The target is a DUF5659 domain-containing protein from Candidatus Uhrbacteria.

Target sequence: MSMTNRLDPDSFWRTSDLSLSALVLLYRPLEAIEKQPDQRKADFLYAHDAELDDLVERFWRGEVRVDPRQYFTALREIKARLYEN

Starting minibinder: MSEAARIWKNVLRIIYQSPDLELILEMLEFLREEIRKAIEEAEDEDEREELSELYNEVDGAIKEYRRLIAAQ

Here is the predicted structure of the unmutated complex.
């Protein structure tokens, strides 16, 4: 039986790190970029759920296996999106 | 270890999974520039020192991969 994952629009996970954002982009779409009023860094926002929590935990444990070429493409895309704003 | 340094070390782990030396080198050069920017923006001296050490590690790896590619 397939379960529909329903994302809470008010429950976003965010990071200001391009490298972590590029990893997450491989698994789900970037929802928004927000610039902080008092900082030059931007936050990258993604839908937050248990699957994202598992991904981030696996990343910290060094257990994530992704195609390095796809990852590099994601890194370049995140950087390009940052400079559009 | 700071959060930023830990993230970058995990990115390095992903980069090194590639069998493509040219791609590895290109990714390392991109990462070195991002670390340099992070150093400039660091507000904490301990964080800046950790990132500087990582910058030097990546810079050394770039030199080694350039040698490997040239030896082909």
């Amino acid at each position: 039986m397939s379960m529909t994952n329903r994302l809470d629009p008010d429950s976003f996970w965010r990071t200001s790190d391009l490298s972590l954002s590029a990893l997450v982009l491989l698994y789900r779409p970037l929802e928004a970029i927000e610039k902080q009023p008092d900082q030059r860094k931007a936050d990258f926002l993604y839908a937050h759920d248990a699957e994202l929590d598992d991904l981030v935990e696996r990343f910290w444990r060094g257990e994530v296996r992704v195609d390095p070429r796809q990852y590099f493409t994601a890194l370049r895309e995140i950087k390009a999106r940052l400079y559009e704003n | 270890m700071s959060e930023a340094a830990r993230i970058w070390k995990n990115v390095l782990r992903i980069i090194y999974q590639s069998p493509d030396l040219e791609l590895i080198l290109e990714m390392l050069e991109f990462l070195r520039e991002e670390i340099r920017k992070a150093i400039e923006e660091a507000e904490d001296e301990d964080e800046r020192e950790e990132l500087s050490e990582l910058y030097n590690e990546v810079d050394g790896a770039i030199k080694e991969y350039r040698r490997l590619i040239a030896a082909q």

All structures and effects on binding here are computed predictions, not measurements.

The first mutant combined V11K and Q17N. In the binder's first helix, Val11 had packed against target Ser19 and Tyr71, while Gln17 had grazed target residues 64–66 and Pro68. The pair was predicted to impair binding severely. No reliable pose emerged, perhaps because lysine put a charge into a snug, uncharged contact.

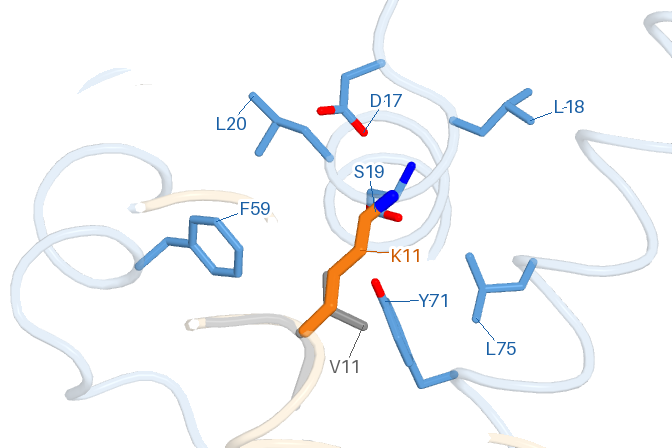
V11K on the earlier pose near target Ser19 and Tyr71, with the old side chain gray, the new one orange and target residues blue. Dashes in these pictures mark polar contacts in a single prediction; the discussion ignores those that don't recur across predictions.

E26I and E34Y changed the second helix, where Glu26 had touched target Phe72 and formed a salt bridge with Arg76, and Glu34 had packed and paired with target Lys79. For predicted binding, the combination was strongly detrimental. The binder could not be placed confidently, and either lost charge or added bulk could have been responsible.

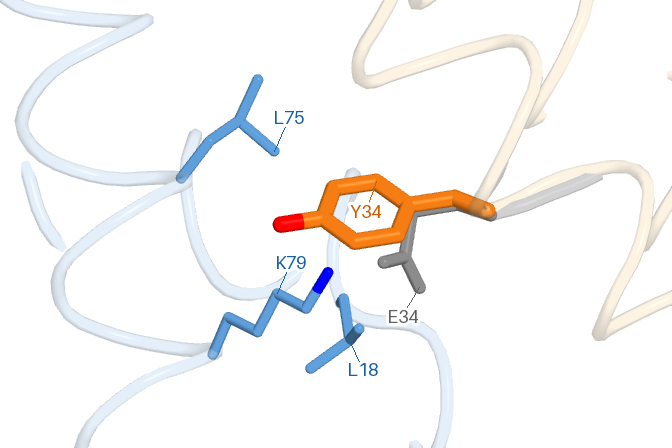
E34Y on the earlier pose, near target Leu18, Leu75 and Lys79.

N10I, V11H and E34I came next. Asn10 had packed on target Phe59 and hydrogen-bonded to its backbone, Val11 had met Ser19 and Tyr71, and Glu34 had paired with Lys79. This mutant's interface was predicted to bind worse. Its pose was uncertain, but isoleucine side chains could supply neither the hydrogen bond nor the salt bridge.

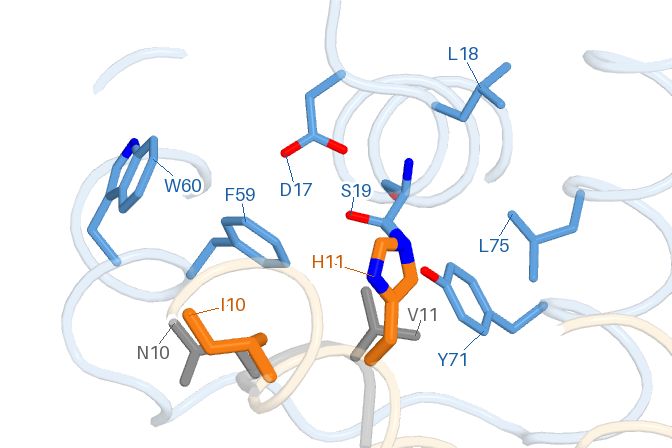
V11H and N10I, with target Ser19, Phe59, Trp60 and Tyr71.

I7V shortened a first-helix residue that had packed against target Asp17, Leu20, Phe59 and Trp60. It seemed to leave predicted affinity about where it was. Valine only brushed target Asp17, Leu18 and Ser19, so isoleucine's full bulk seemed dispensable. The starting sequence remained the working design.

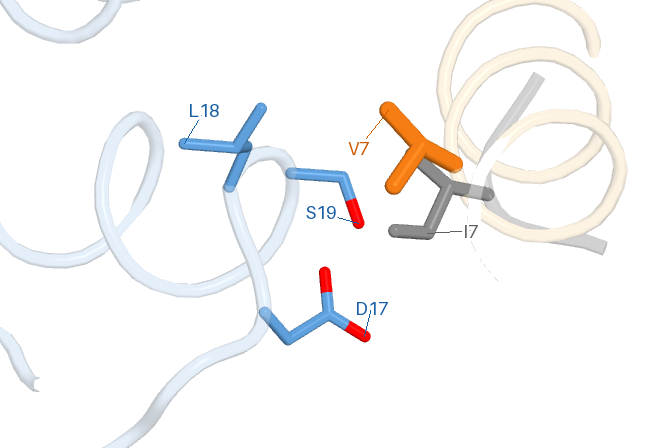
I7V near target Asp17, Leu18 and Ser19, with the old binder laid onto the new pose.

R6N, E26N and E34Y replaced the binder residues that had touched target Trp60, Phe72 and Arg76, and Lys79, respectively. This mutant was flagged for a steep fall in predicted affinity. It had no dependable pose, and like both earlier mutants lacking Glu34, it had given up the charge pairing with Lys79.

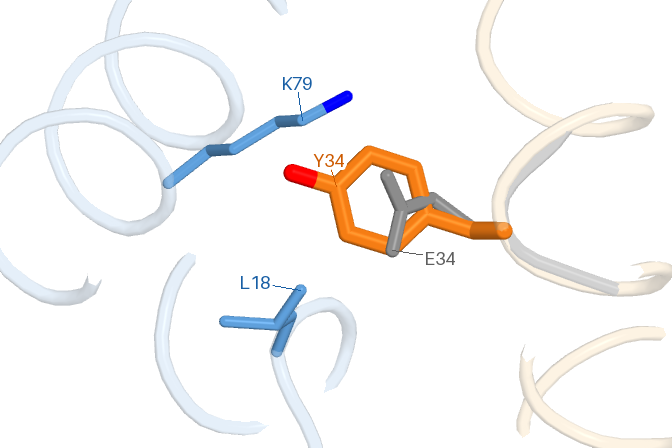
E34Y on the earlier pose, beside target Leu18 and Lys79.

E41L altered a second-helix residue with no steady target contact. The computed verdict was that it mattered little. Leucine just reached target Arg40, while binder Ile7 lost its packing on Phe59 and Asn10 its hydrogen bond there. These shifts did not clearly explain the result, and the change was not kept.

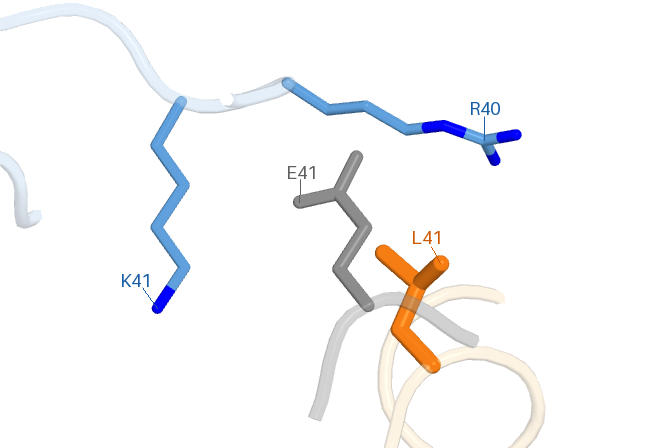
E41L, with target Arg40 and Lys41.

D20P, E26R and K37R were tried together. Asp20, in the loop between the binder's helices, had paired with target Arg69, and Glu26 with Arg76. Lys37 had hydrogen-bonded to target Tyr83 while lying near the like-charged Lys79. The trio was expected to weaken binding greatly. No pose was trustworthy; removing two acids and adding a base plausibly suited this positive surface poorly.

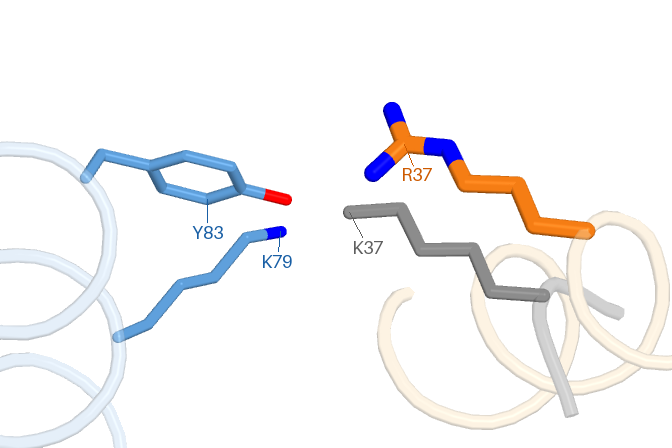
K37R on the earlier pose, near target Lys79 and Tyr83.

Another mutant carried I14L, L23Q and E41K. Binder Ile14 had packed against target Val66 and Tyr71, Leu23 had lain against Arg69, and Glu41 had no regular partner. For modelled binding, the set was highly detrimental. The pose was unresolved, though reshaping one hydrophobic contact and making another polar may have loosened the fit.

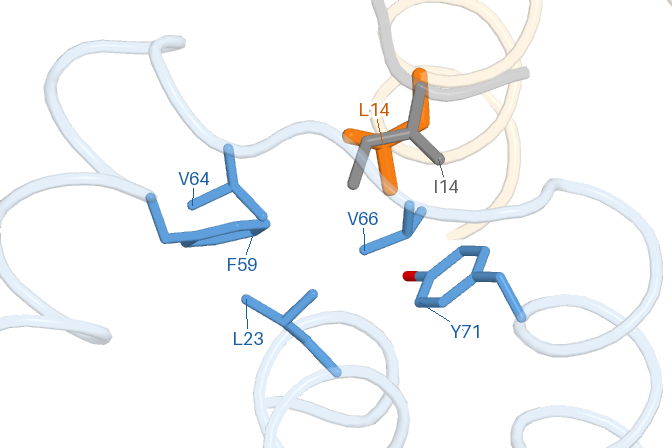
I14L, with target Phe59, Val64, Val66 and Tyr71.

R13M changed a first-helix residue that had rested on target Gly62, in a loop. The interface was predicted to bind much as before. Methionine made the same contact, suggesting that the charge was unimportant, and the working design stayed unchanged.

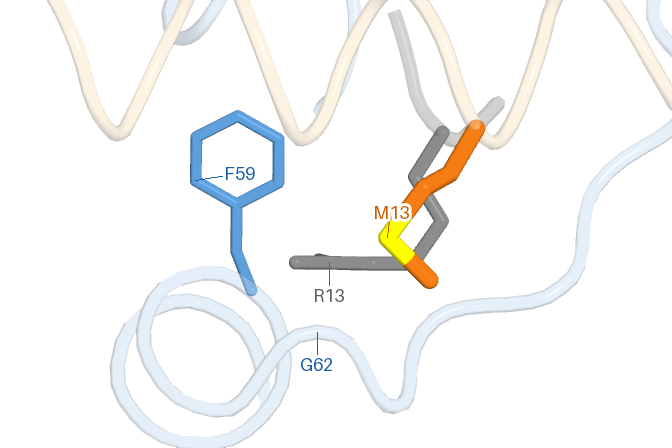
R13M, beside target Phe59 and Gly62.

E34L replaced only the glutamate that had packed and paired with target Lys79. It appeared to leave predicted affinity far lower. This single change was enough to lose a confident pose. Leucine offered packing but no charge, so the salt bridge was probably what mattered, and its loss could account for the earlier Glu34 mutants too.

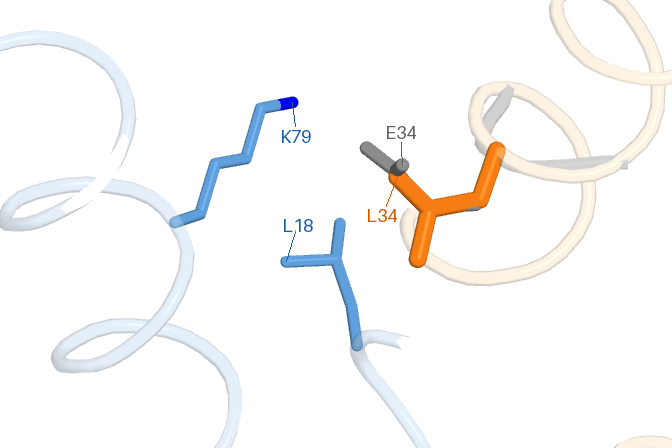
E34L on the earlier pose, near target Leu18 and Lys79.

E3Q, N10R and E34R spanned both helices. Glu3 had packed on target Trp60, Asn10 had bonded to the Phe59 backbone, and Glu34 had paired with Lys79. Predicted affinity went down. No firm pose was found, and an arginine facing Lys79 would likely have turned attraction into repulsion.

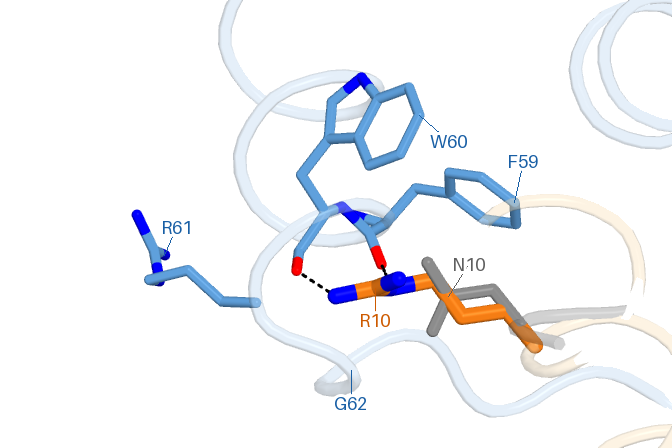
N10R, with target Phe59, Trp60, Arg61 and Gly62.

R6Y, E26R and E34R replaced the binder's Arg6, which had lain on target Trp60, and the glutamates paired with Arg76 and Lys79. The computed verdict was sharply unfavorable. The binder had no convincing placement, plausibly because two charge reversals set arginines against basic target residues.

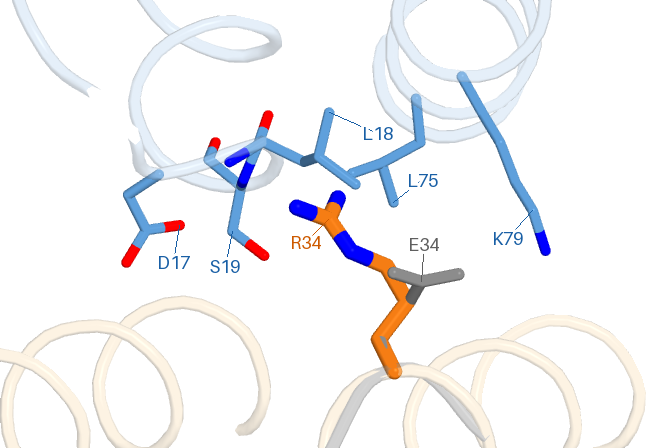
E34R on the earlier pose, near target Leu18, Leu75 and Lys79.

E3R and E26A followed. Glu3 had touched target Trp60, and Glu26 had met Phe72 and Arg76. Together the changes were predicted to improve binding greatly, and this mutant became the working design. Arg3 stayed on Trp60 and formed a salt bridge with target Asp17, while Ala26 still packed on Phe72. Binder Arg6 gained a hydrogen bond to the Trp60 backbone, Leu23 reached Pro68 and Phe30 reached Leu18, although Val11 eased off Tyr71 and Glu34 lost its packing on Lys79. Better charge matching near Asp17 or less crowding at Phe72 may have helped, but neither change was tested alone. The Arg76 salt bridge was evidently dispensable.

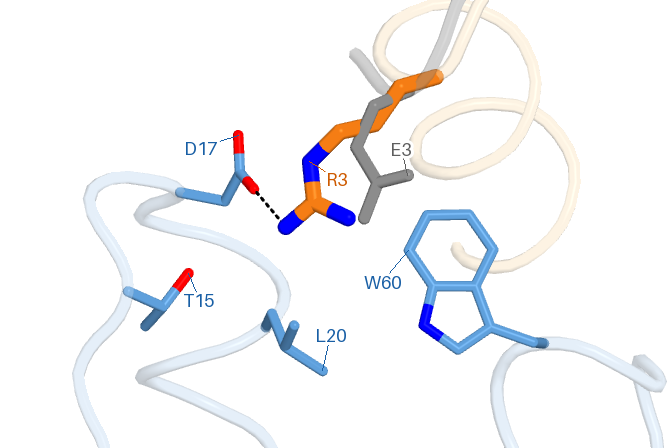
E3R, with target Thr15, Asp17, Leu20 and Trp60.

I7L and V11E were made on this new background, where Ile7 had packed on target Asp17, Phe59 and Trp60, and Val11 had lightly touched Ser19, Phe59 and Tyr71. For predicted binding, the pair was very harmful. No reliable pose remained. Glutamate beside those aromatic rings was a likely culprit, echoing the lysine and histidine tried there, though leucine may have contributed.

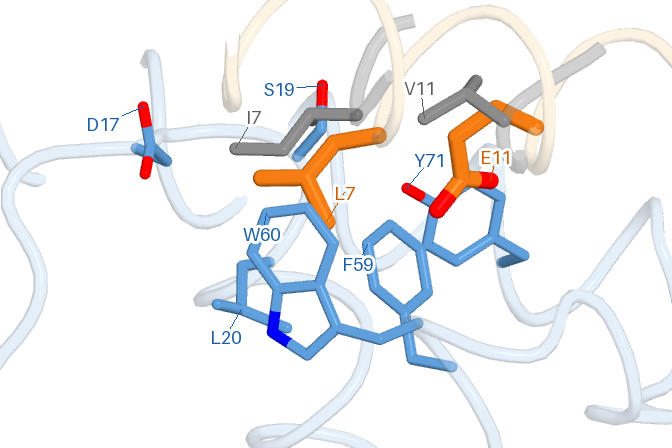
I7L and V11E on the earlier pose, near target Asp17, Phe59, Trp60 and Tyr71.

I7S put a small polar residue in place of the isoleucine touching target Asp17, Phe59 and Trp60. The interface was predicted to bind better, and the change joined the working design. Serine hydrogen-bonded to Asp17 and still packed on both rings. Binder Val11 regained its packing on Ser19 and Tyr71, and Glu34 on Lys79, while the Arg3 salt bridge, the Arg6 hydrogen bond and the contact of Phe30 with Leu18 disappeared. A hydroxyl probably suited the aspartate better than the hydrocarbon of either isoleucine or valine.

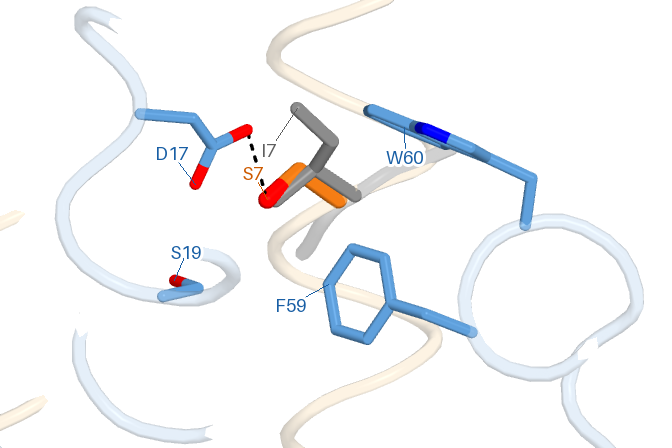
I7S, with target Asp17, Ser19, Phe59 and Trp60.

N10L, I14L and E34R replaced the binder residues that had engaged target Phe59, Val66 and Tyr71, and Lys79, respectively. They left modelled affinity much lower. The pose was uncertain, and losing Glu34 could have sufficed, so the effect of the leucines remained unclear.

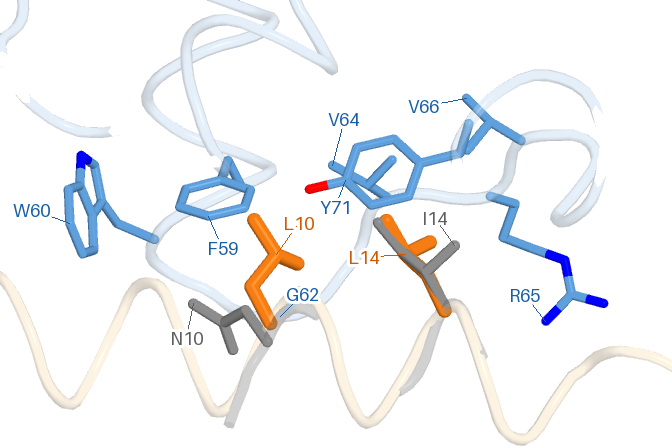
I14L and N10L on the earlier pose, near target Phe59, Val66 and Tyr71.

A4K, Q17S and K37E were combined. Binder Ala4 had made no steady contact, Gln17 had hydrogen-bonded to the backbone of target Val64, and Lys37 had sat near target Lys79. Predicted affinity rose, and all three changes were kept. Lys4 had no steady partner either, Ser17 grazed Val66 and Pro68, and Glu37 formed a second salt bridge with Lys79. Binder Ile14 gained contact with Pro68, while Val11 left Ser19. Turning repulsion into attraction at Lys79 was the likeliest reason, though it was not isolated.

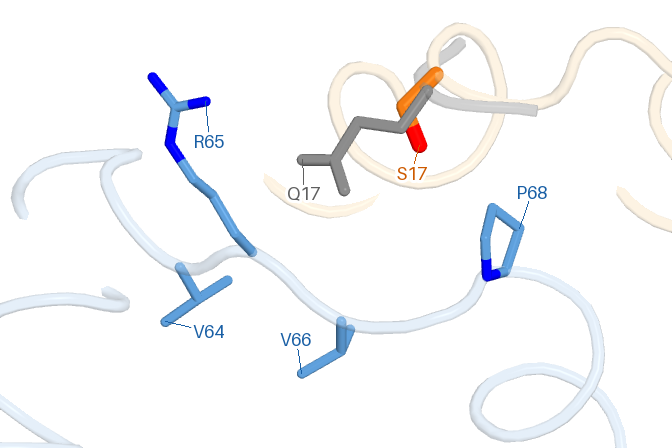
Q17S, with target Val64, Arg65, Val66 and Pro68.

The best design thus carried E3R, A4K, I7S, Q17S, E26A and K37E. It had a confidently modelled interface and was predicted to bind far better than the start.

Final sequence: MSRKARSWKNVLRIIYSSPDLELILAMLEFLREEIREAIEEAEDEDEREELSELYNEVDGAIKEYRRLIAAQ

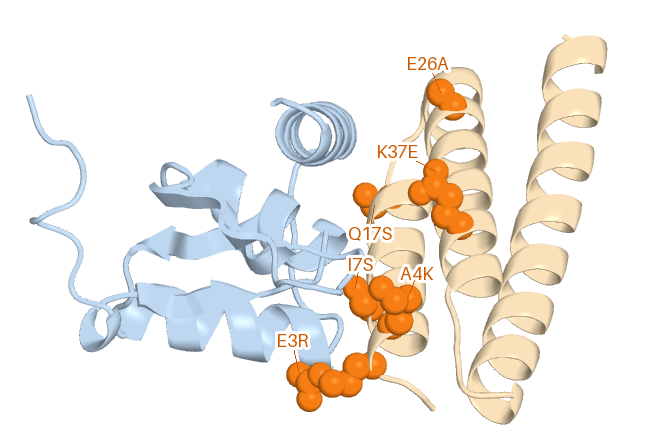
The final complex, with the target pale blue, the binder pale orange and the side chains that differ from the start as orange spheres.

The predictions favored acids facing the target's basic residues: Glu34 above all, joined by Glu37 at target Lys79, with Asp20 at target Arg69. Arg76 needed no acidic partner, and a small alanine at binder position 26 suited the neighboring Phe72. At target Asp17, they favored a small hydrogen-bond donor, Ser7, with binder Arg3 and Arg6 lying on Trp60 and Asn10 bonding to the Phe59 backbone.

Between these polar contacts, binder Val11, Ile14, Leu23, Met27 and Phe30 covered target Val66, Pro68, Tyr71, Phe72 and Leu75 with hydrophobic side chains, although none was tested alone. Positions 13 and 41 each tolerated a hydrophobic replacement without gain. The predictions argued most clearly against removing the acid at position 34, and more tentatively against polar or charged residues at 11, replacing Asn10 or Ile14, and arginine or other larger-than-alanine substitutes at 26.